# Exploring mutations in a minibinder against rifampin ADP-ribosyl transferase

The target is bacterial rifampin ADP-ribosyl transferase.

Target sequence: MSCLTPRRSSLVRPGSSGQYSGAMHQALDDGPFFHGTKADLGIGDLLTAGFRSNYRPEIVMNHIYFTALRDGAGLAAELATGDGAPRVYVVEPTGDFENDPNVTDKKFPGNPTHSYRSAEPLRVVGEITDWTRPEPESLQRMRDRLAAIAADDRGEIIN

Starting binder sequence: MTKKQKKEALELVEDFINYIVDSEGFDIFQDWLDEILAAKSEEEFQKVMKKYRKKLDEFKKELAQ

Predicted structure:
């Protein structure tokens, strides 16, 4: 699970300059890049790695994630943890970045979700509001159904 | 659903979530969840899972083109 859901990180999306796939892939996406979150940020703010994992709060994330796909960032924002409204920021990496290894060159070559990550900060350079939003009821239904599948009736399965 | 069925379903679902990039993928995912959760027997469950494992590969292939 990589880039589109809070299961990986509320801050997923992507990439690295200079990375090659086994097939000659064209240049990395050249922007615009997006980051979905419930944090309230301003133009010029820096997003840094070091957020806690959504799944393992004791784990500090070493990368910050971003994507070239605005609706992917929008879904990440809707599913992010926190009390704020979902927001999608336009971001620029301030250093090297790479394709997100969680979705890159898996069963099929390439980076089909256009997902990237960096250990260096991202700079907020704008905000969009025109991504396609699922209806709130549909989002809640999805969360409920995922919880039903993930429910652990027995606590720890390894006794 | 049995614990084993939940584990199998979760593996497929977590794999699919990684590839949802827009509202179309989100809607497809919801339809798959509904059918998986509606299965009433082990036989029906395995039939649904086999179908969706195949469809997920097709989805990824189309997305990666």

Every structure and every effect on binding described here comes from computational prediction rather than measurement.

## Candidate 1: A9F

The mutation A9F, in the binder's first helix, sharply lowers predicted affinity. The original alanine only grazes target I149, and with phenylalanine the binder can no longer be placed reliably on the target. A plausible reading is that there is room here for a methyl group but not for an aromatic ring. The starting design is kept.

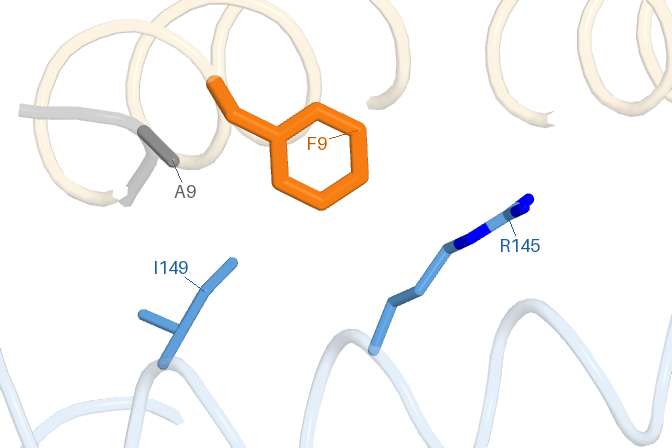
Binder mutation A9F, with the old side chain in gray, the new one in orange, and target R145 and I149 in blue. Each close-up shows one of several predicted models, with close polar atoms joined by dashes; some don't hold up in repeat predictions, and the text doesn't count them.

## Candidate 2: L37A

With L37A, in the binder's second helix, the modelled interaction gets much weaker. The leucine rests against target I149 and R145, whose long side chain offers a nonpolar surface below its charged tip. The alanine variant has no dependable binding pose, perhaps because a methyl group is too short to cover this patch. L37 stays.

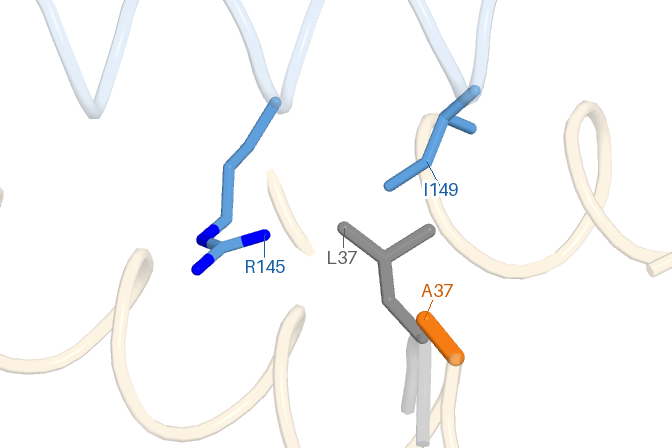
Binder mutation L37A, laid onto the earlier design's pose, beside target R145 and I149.

## Candidate 3: F26A

Predicted affinity falls steeply with F26A, also in the second helix. The phenylalanine sits among target L75, P134, S138, L139 and M142, a mostly hydrophobic pocket well suited to a large ring. Without the ring, the binder's position becomes uncertain, which suggests that F26 acts as an anchor. The mutation is dropped.

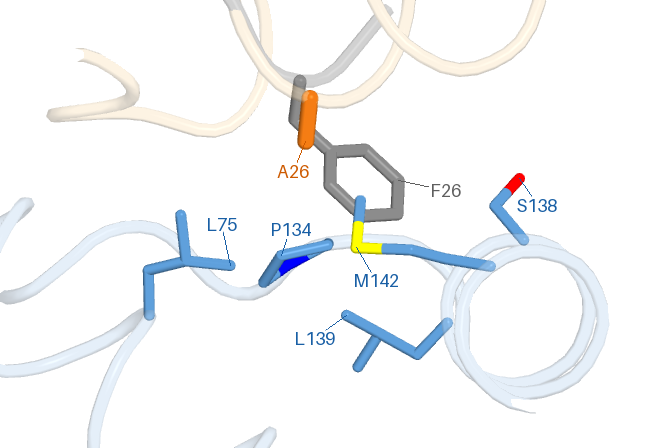
Binder mutation F26A among target L75, P134, S138, L139 and M142.

## Candidate 4: K6M

In the first helix, K6M makes the modelled interaction far weaker. The lysine lies against target I149, so methionine, similar in length and more hydrophobic, might seem a natural substitute. Yet no reliable complex emerges. The lysine's positive charge may matter in a way that this nonpolar contact does not reveal, and the starting design remains the best design so far.

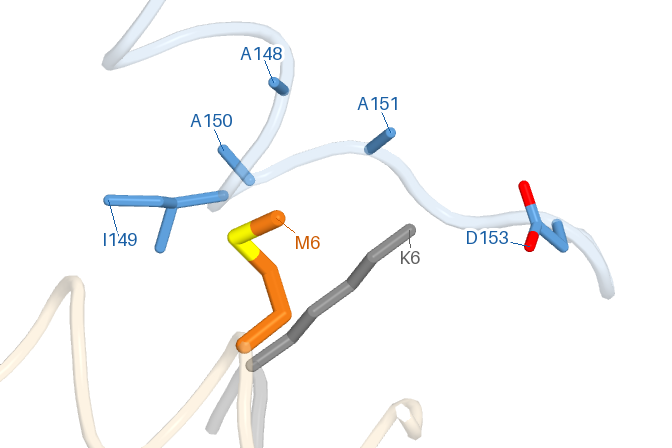
Binder mutation K6M, superimposed on the earlier design's pose, near target A148, I149, A150 and D153.

## Candidate 5: E14P

The candidate carrying E14P, in the first helix, has much lower predicted affinity and is set aside. Neither glutamate nor proline makes lasting contact with the target, but other contacts shift. Binder V13 now meets target L146, and binder D15 forms a salt bridge with target K107. Meanwhile, binder D57 loses its packing and salt bridge with K107, and binder V21 loses its backbone hydrogen bond to target G72.

Proline lacks the amide hydrogen that a helix needs, so it probably distorts this one and disturbs the interface from a distance.

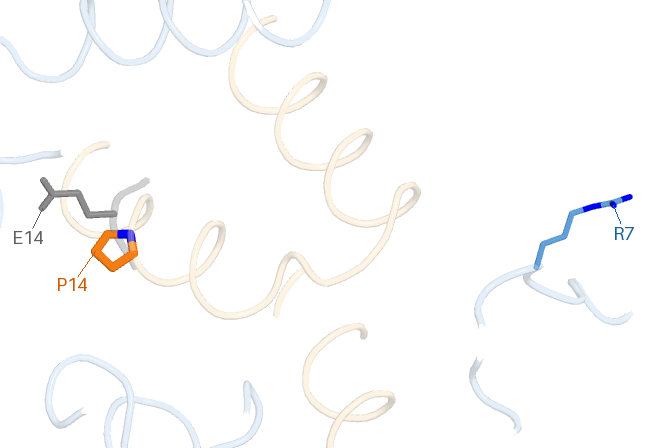
Binder mutation E14P, shown with target R7.

## Candidate 6: L10I

L10I, a swap between isomers in the first helix, causes a large decrease in predicted affinity. Leucine contacts target I149, while isoleucine also reaches target A150 and R154, and binder Q30 gains packing against target S138. These added contacts do not explain the result. Isoleucine branches closer to the backbone and may suit the helix less well. L10 is retained.

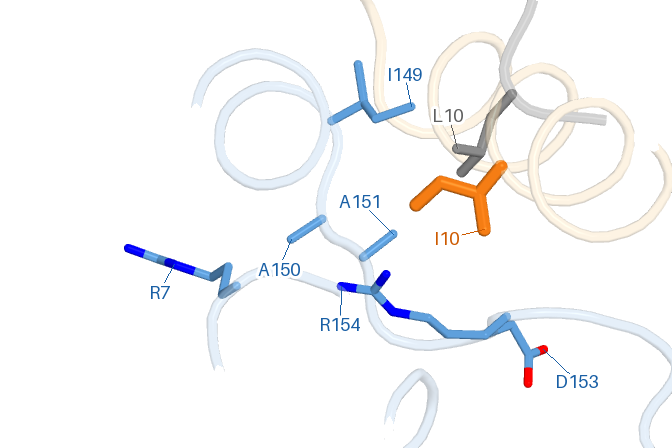
Binder mutation L10I with nearby target residues, including I149, A150 and R154.

## Candidate 7: A64I

Near the end of the third helix, A64I leaves predicted affinity essentially unchanged. Alanine brushes target F108, P109 and P112, and the larger isoleucine settles against F108 and P112. The nonpolar pairing makes chemical sense, but packing so close to the binder's terminus may contribute little. The mutation is not carried forward.

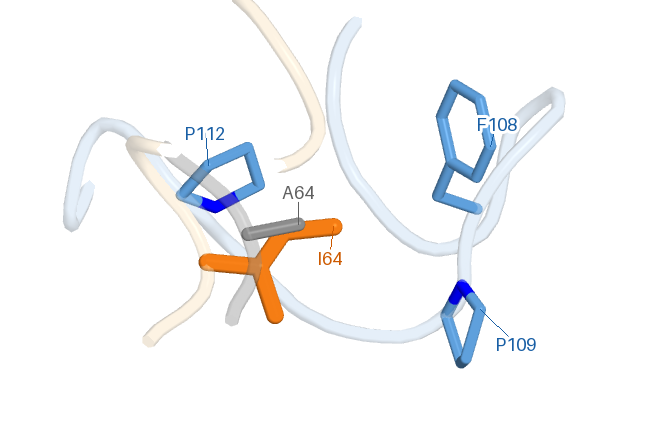
Binder mutation A64I beside target F108, P109 and P112.

## Candidate 8: K6L

Back in the first helix, K6L greatly weakens the modelled interaction. Leucine could in principle take over lysine's contact with target I149, but the binder finds no trustworthy placement. Methionine behaves the same way, which supports the inference that a purely hydrophobic side chain is a poor match here. K6 stays.

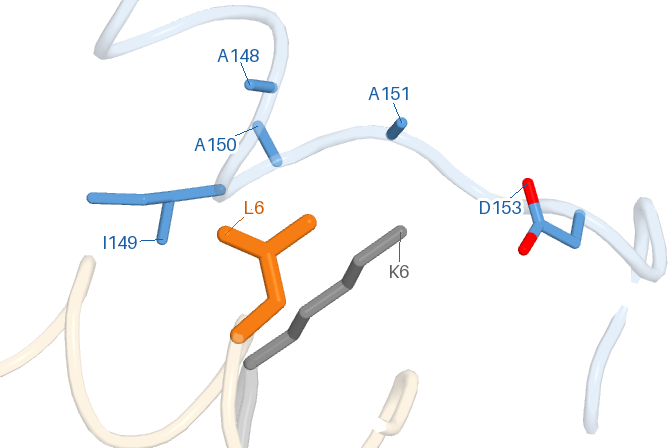
Binder mutation K6L, overlaid on the earlier design's pose, near target A148, I149, A150 and D153.

## Candidate 9: S23M

At the start of the second helix, S23M increases predicted affinity. The short, polar serine hardly reaches target T132, whereas methionine lies against both T132 and P134 in a target loop. Since P134 also borders binder F26, the flexible nonpolar chain probably extends the hydrophobic patch around that ring. This candidate becomes the best design so far.

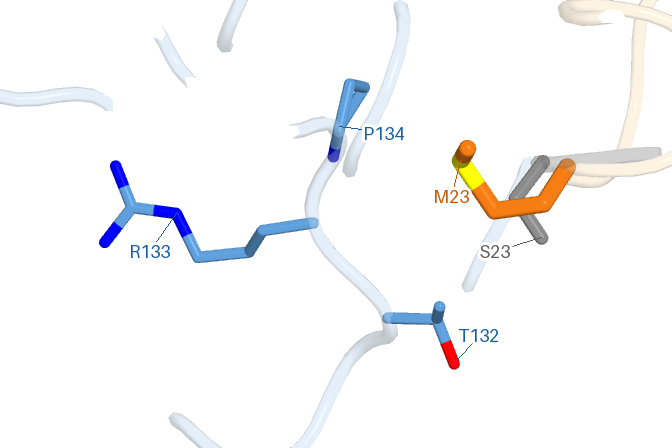
Binder mutation S23M alongside target T132, R133 and P134.

## Candidate 10: I20L

Adding I20L, in the loop between the first and second helices, makes the modelled interaction stronger. Isoleucine skims target L75, and leucine makes similarly light contact with target G72, L75 and L79. Elsewhere, binder L33 gains a contact with target M142, while binder L63 loses its contact with target P112.

Leucine's shape may fit this nonpolar surface more comfortably, though such faint contacts offer only a partial explanation. The best design so far now carries S23M and I20L.

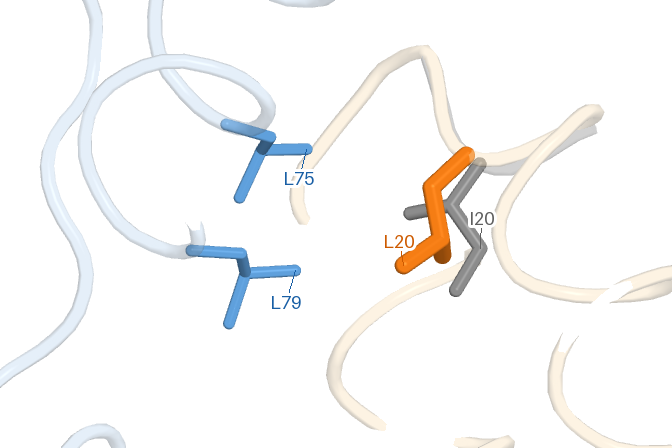
Binder mutation I20L next to target L75 and L79.

## Candidate 11: F29L

Predicted affinity is higher with F29L, in the second helix. Both side chains contact target M142, so the visible differences lie elsewhere. Binder M1 and V13 now meet target I149 and binder L20 settles onto target L75, although binder L37 loses its contact with I149.

The smaller residue may let the surrounding surfaces fit together better while keeping this position hydrophobic. F29L joins S23M and I20L in the best design so far.

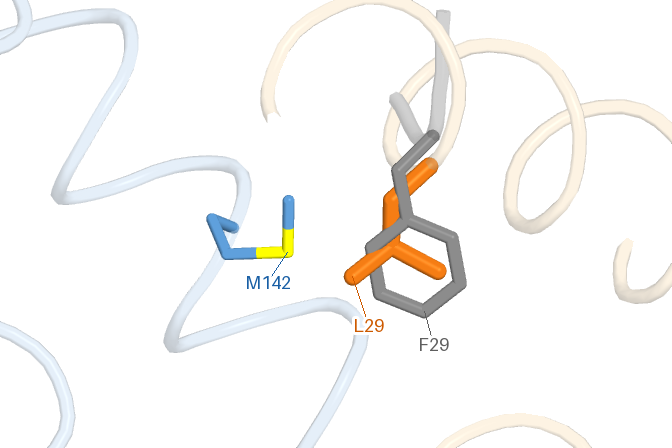
Binder mutation F29L beside target M142.

## Candidate 12: K6R

With K6R, in the first helix, predicted affinity stays about level. In the best design so far, K6 contacts target I149 and also forms a salt bridge with target D152. Arginine keeps the I149 contact without the bridge, and binder L37 regains contact with I149 as binder M1 loses it.

Taken with the methionine and leucine variants of the starting design, this suggests that positive charge matters more than that particular salt bridge. Lysine is kept.

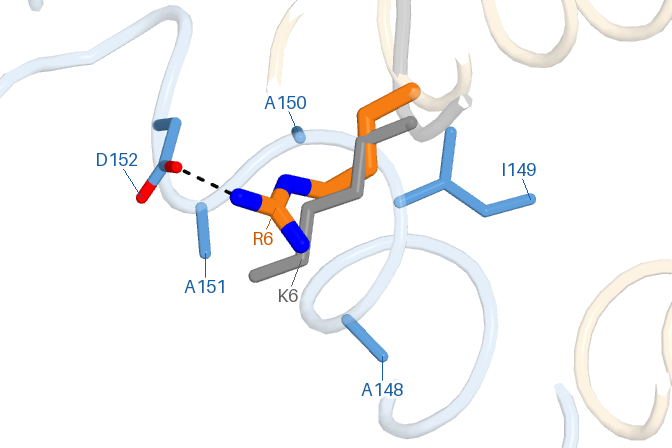
Binder mutation K6R near the target segment from A148 to D152.

## Candidate 13: I17F

The first-helix mutation I17F lowers predicted affinity. Isoleucine contacts target L146, and phenylalanine keeps that contact while reaching target Y55 and L79. Binder D34 also gains packing against target R145. The contacts alone do not account for the decrease, though fitting the bulky ring may strain its surroundings. I17 remains.

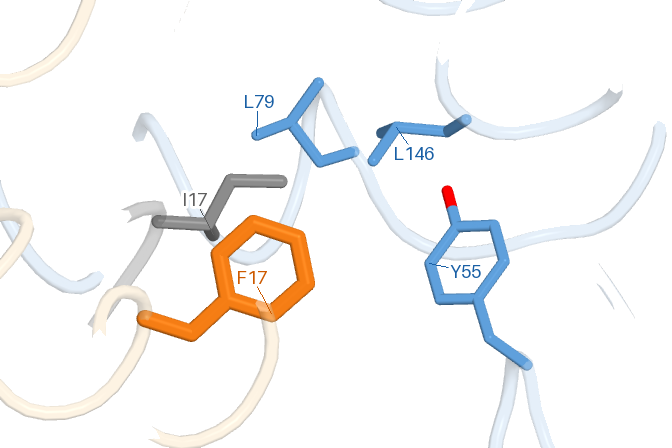
Binder mutation I17F among target Y55, L79 and L146.

## Candidate 14: D22I

The modelled interaction becomes much weaker with D22I, in the loop before the second helix. Aspartate has only a glancing contact with target L75, while isoleucine lies against target L69. Binder V21 gains packing against target G72, and binder D57 loses its packing against target K107.

Aspartate often stabilizes turns and caps the start of a helix, so its value may lie in shaping the binder itself. The candidate is discarded.

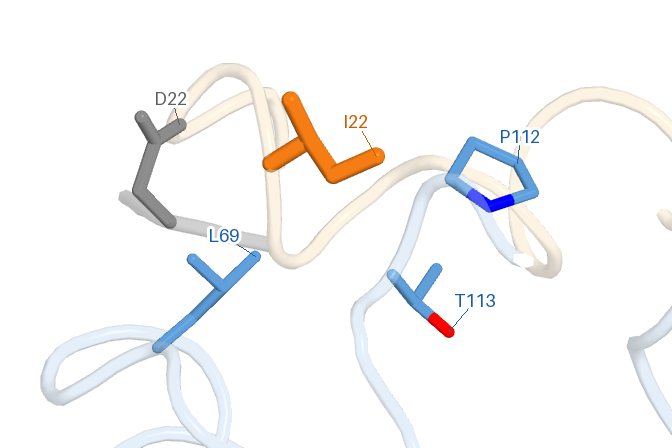
Binder mutation D22I, with the old binder laid onto the new pose, near target L69, P112 and T113.

## Candidate 15: Q30N

Shortening a second-helix side chain through Q30N makes little difference to predicted affinity. Glutamine hydrogen bonds to target R145 and to the backbone and side chain of target S138, and it touches target M142. Asparagine preserves all of this except the bond to R145, which therefore appears dispensable. With no clear gain, Q30 is kept.

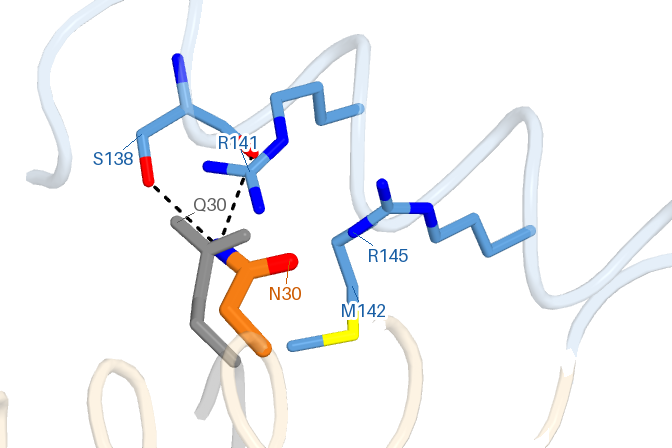
Binder mutation Q30N with target S138, R141, M142 and R145.

## Candidate 16: L20Q

L20Q, in the loop after the first helix, brings a steep decrease in predicted affinity. Leucine rests on target L75 in the best design so far, whereas glutamine only brushes target G72 and L75. Isoleucine also makes just light contact here, so the size of the drop may reflect the cost of placing a polar amide against a nonpolar surface. L20 stays.

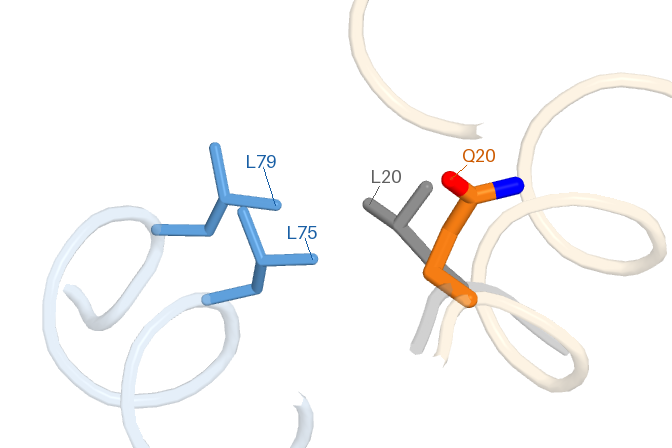
Binder mutation L20Q next to target L75 and L79.

## Candidate 17: F26A

Made this time alongside S23M, I20L and F29L, the mutation F26A again gives far lower predicted affinity. The ring's contacts with target L75, P134, S138, L139 and M142 shrink to a faint touch on M142. Binder Q30 gains a hydrogen bond to target R141 and binder L37 meets target I149, but these apparently cannot make up for the emptied pocket. F26 is retained.

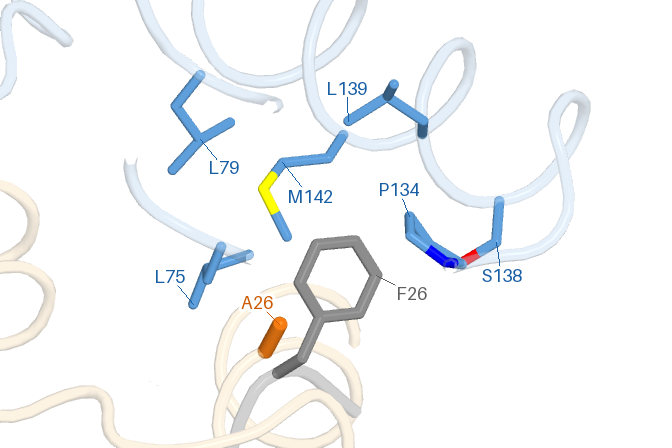
Binder mutation F26A among target L75, L79, P134, S138, L139 and M142.

## The resulting design

The best design overall is candidate 11, which combines I20L, S23M and F29L. Its predicted affinity is much higher than that of the starting design, and its interface is modelled with confidence.

Final binder sequence: MTKKQKKEALELVEDFINYLVDMEGFDILQDWLDEILAAKSEEEFQKVMKKYRKKLDEFKKELAQ

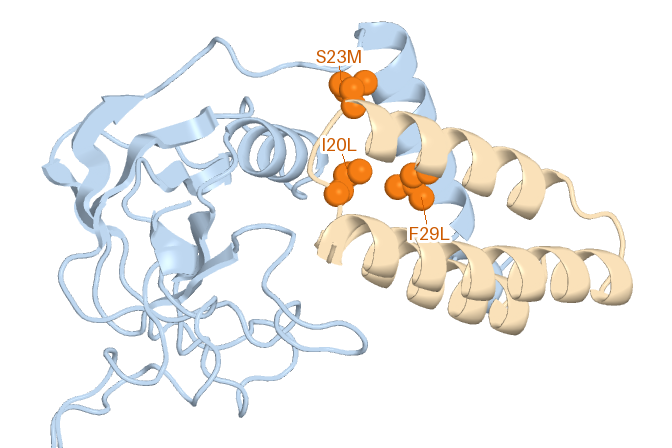
The whole final complex, with the target in pale blue, the binder in pale orange, and the side chains that differ from the start as orange spheres.

## What this target wants from a binder

The predictions favor a hydrophobic center built around binder F26, whose ring fills the pocket lined by target L75, P134, S138, L139 and M142. Around it, they prefer leucine at position 20 against L75, methionine at 23 against P134, and leucine over phenylalanine at 29 against M142.

Farther along the target helix that carries R145, L146 and I149, shape seems to count for more than size. The favored binder residues are a small A9, leucine at 10 and 37, and isoleucine at 17. Position 6 does best with a positive side chain, either lysine or arginine.

Polar contacts border this surface. Either glutamine or asparagine at binder position 30 can hydrogen bond to target S138, and binder D34 and D57 form salt bridges with target R145 and K107, respectively. Binder Y19, V21 and the third helix cover target loop residues including L69, V103, F108, P112 and T113. The contributions of these salt bridges and loop contacts remain largely untested, though extra bulk at binder position 64 brings no clear gain.

The predictions argue against trimming binder F26 or L37 to alanine, putting phenylalanine at 9 or 17, making position 6 hydrophobic or making position 20 polar. They also disfavor changes that may disturb the binder's own shape, such as proline at 14 or isoleucine at 10 or 22. Several of these mutations add contacts while lowering predicted affinity, so a new contact is worth keeping only when the modelled interaction as a whole gets stronger.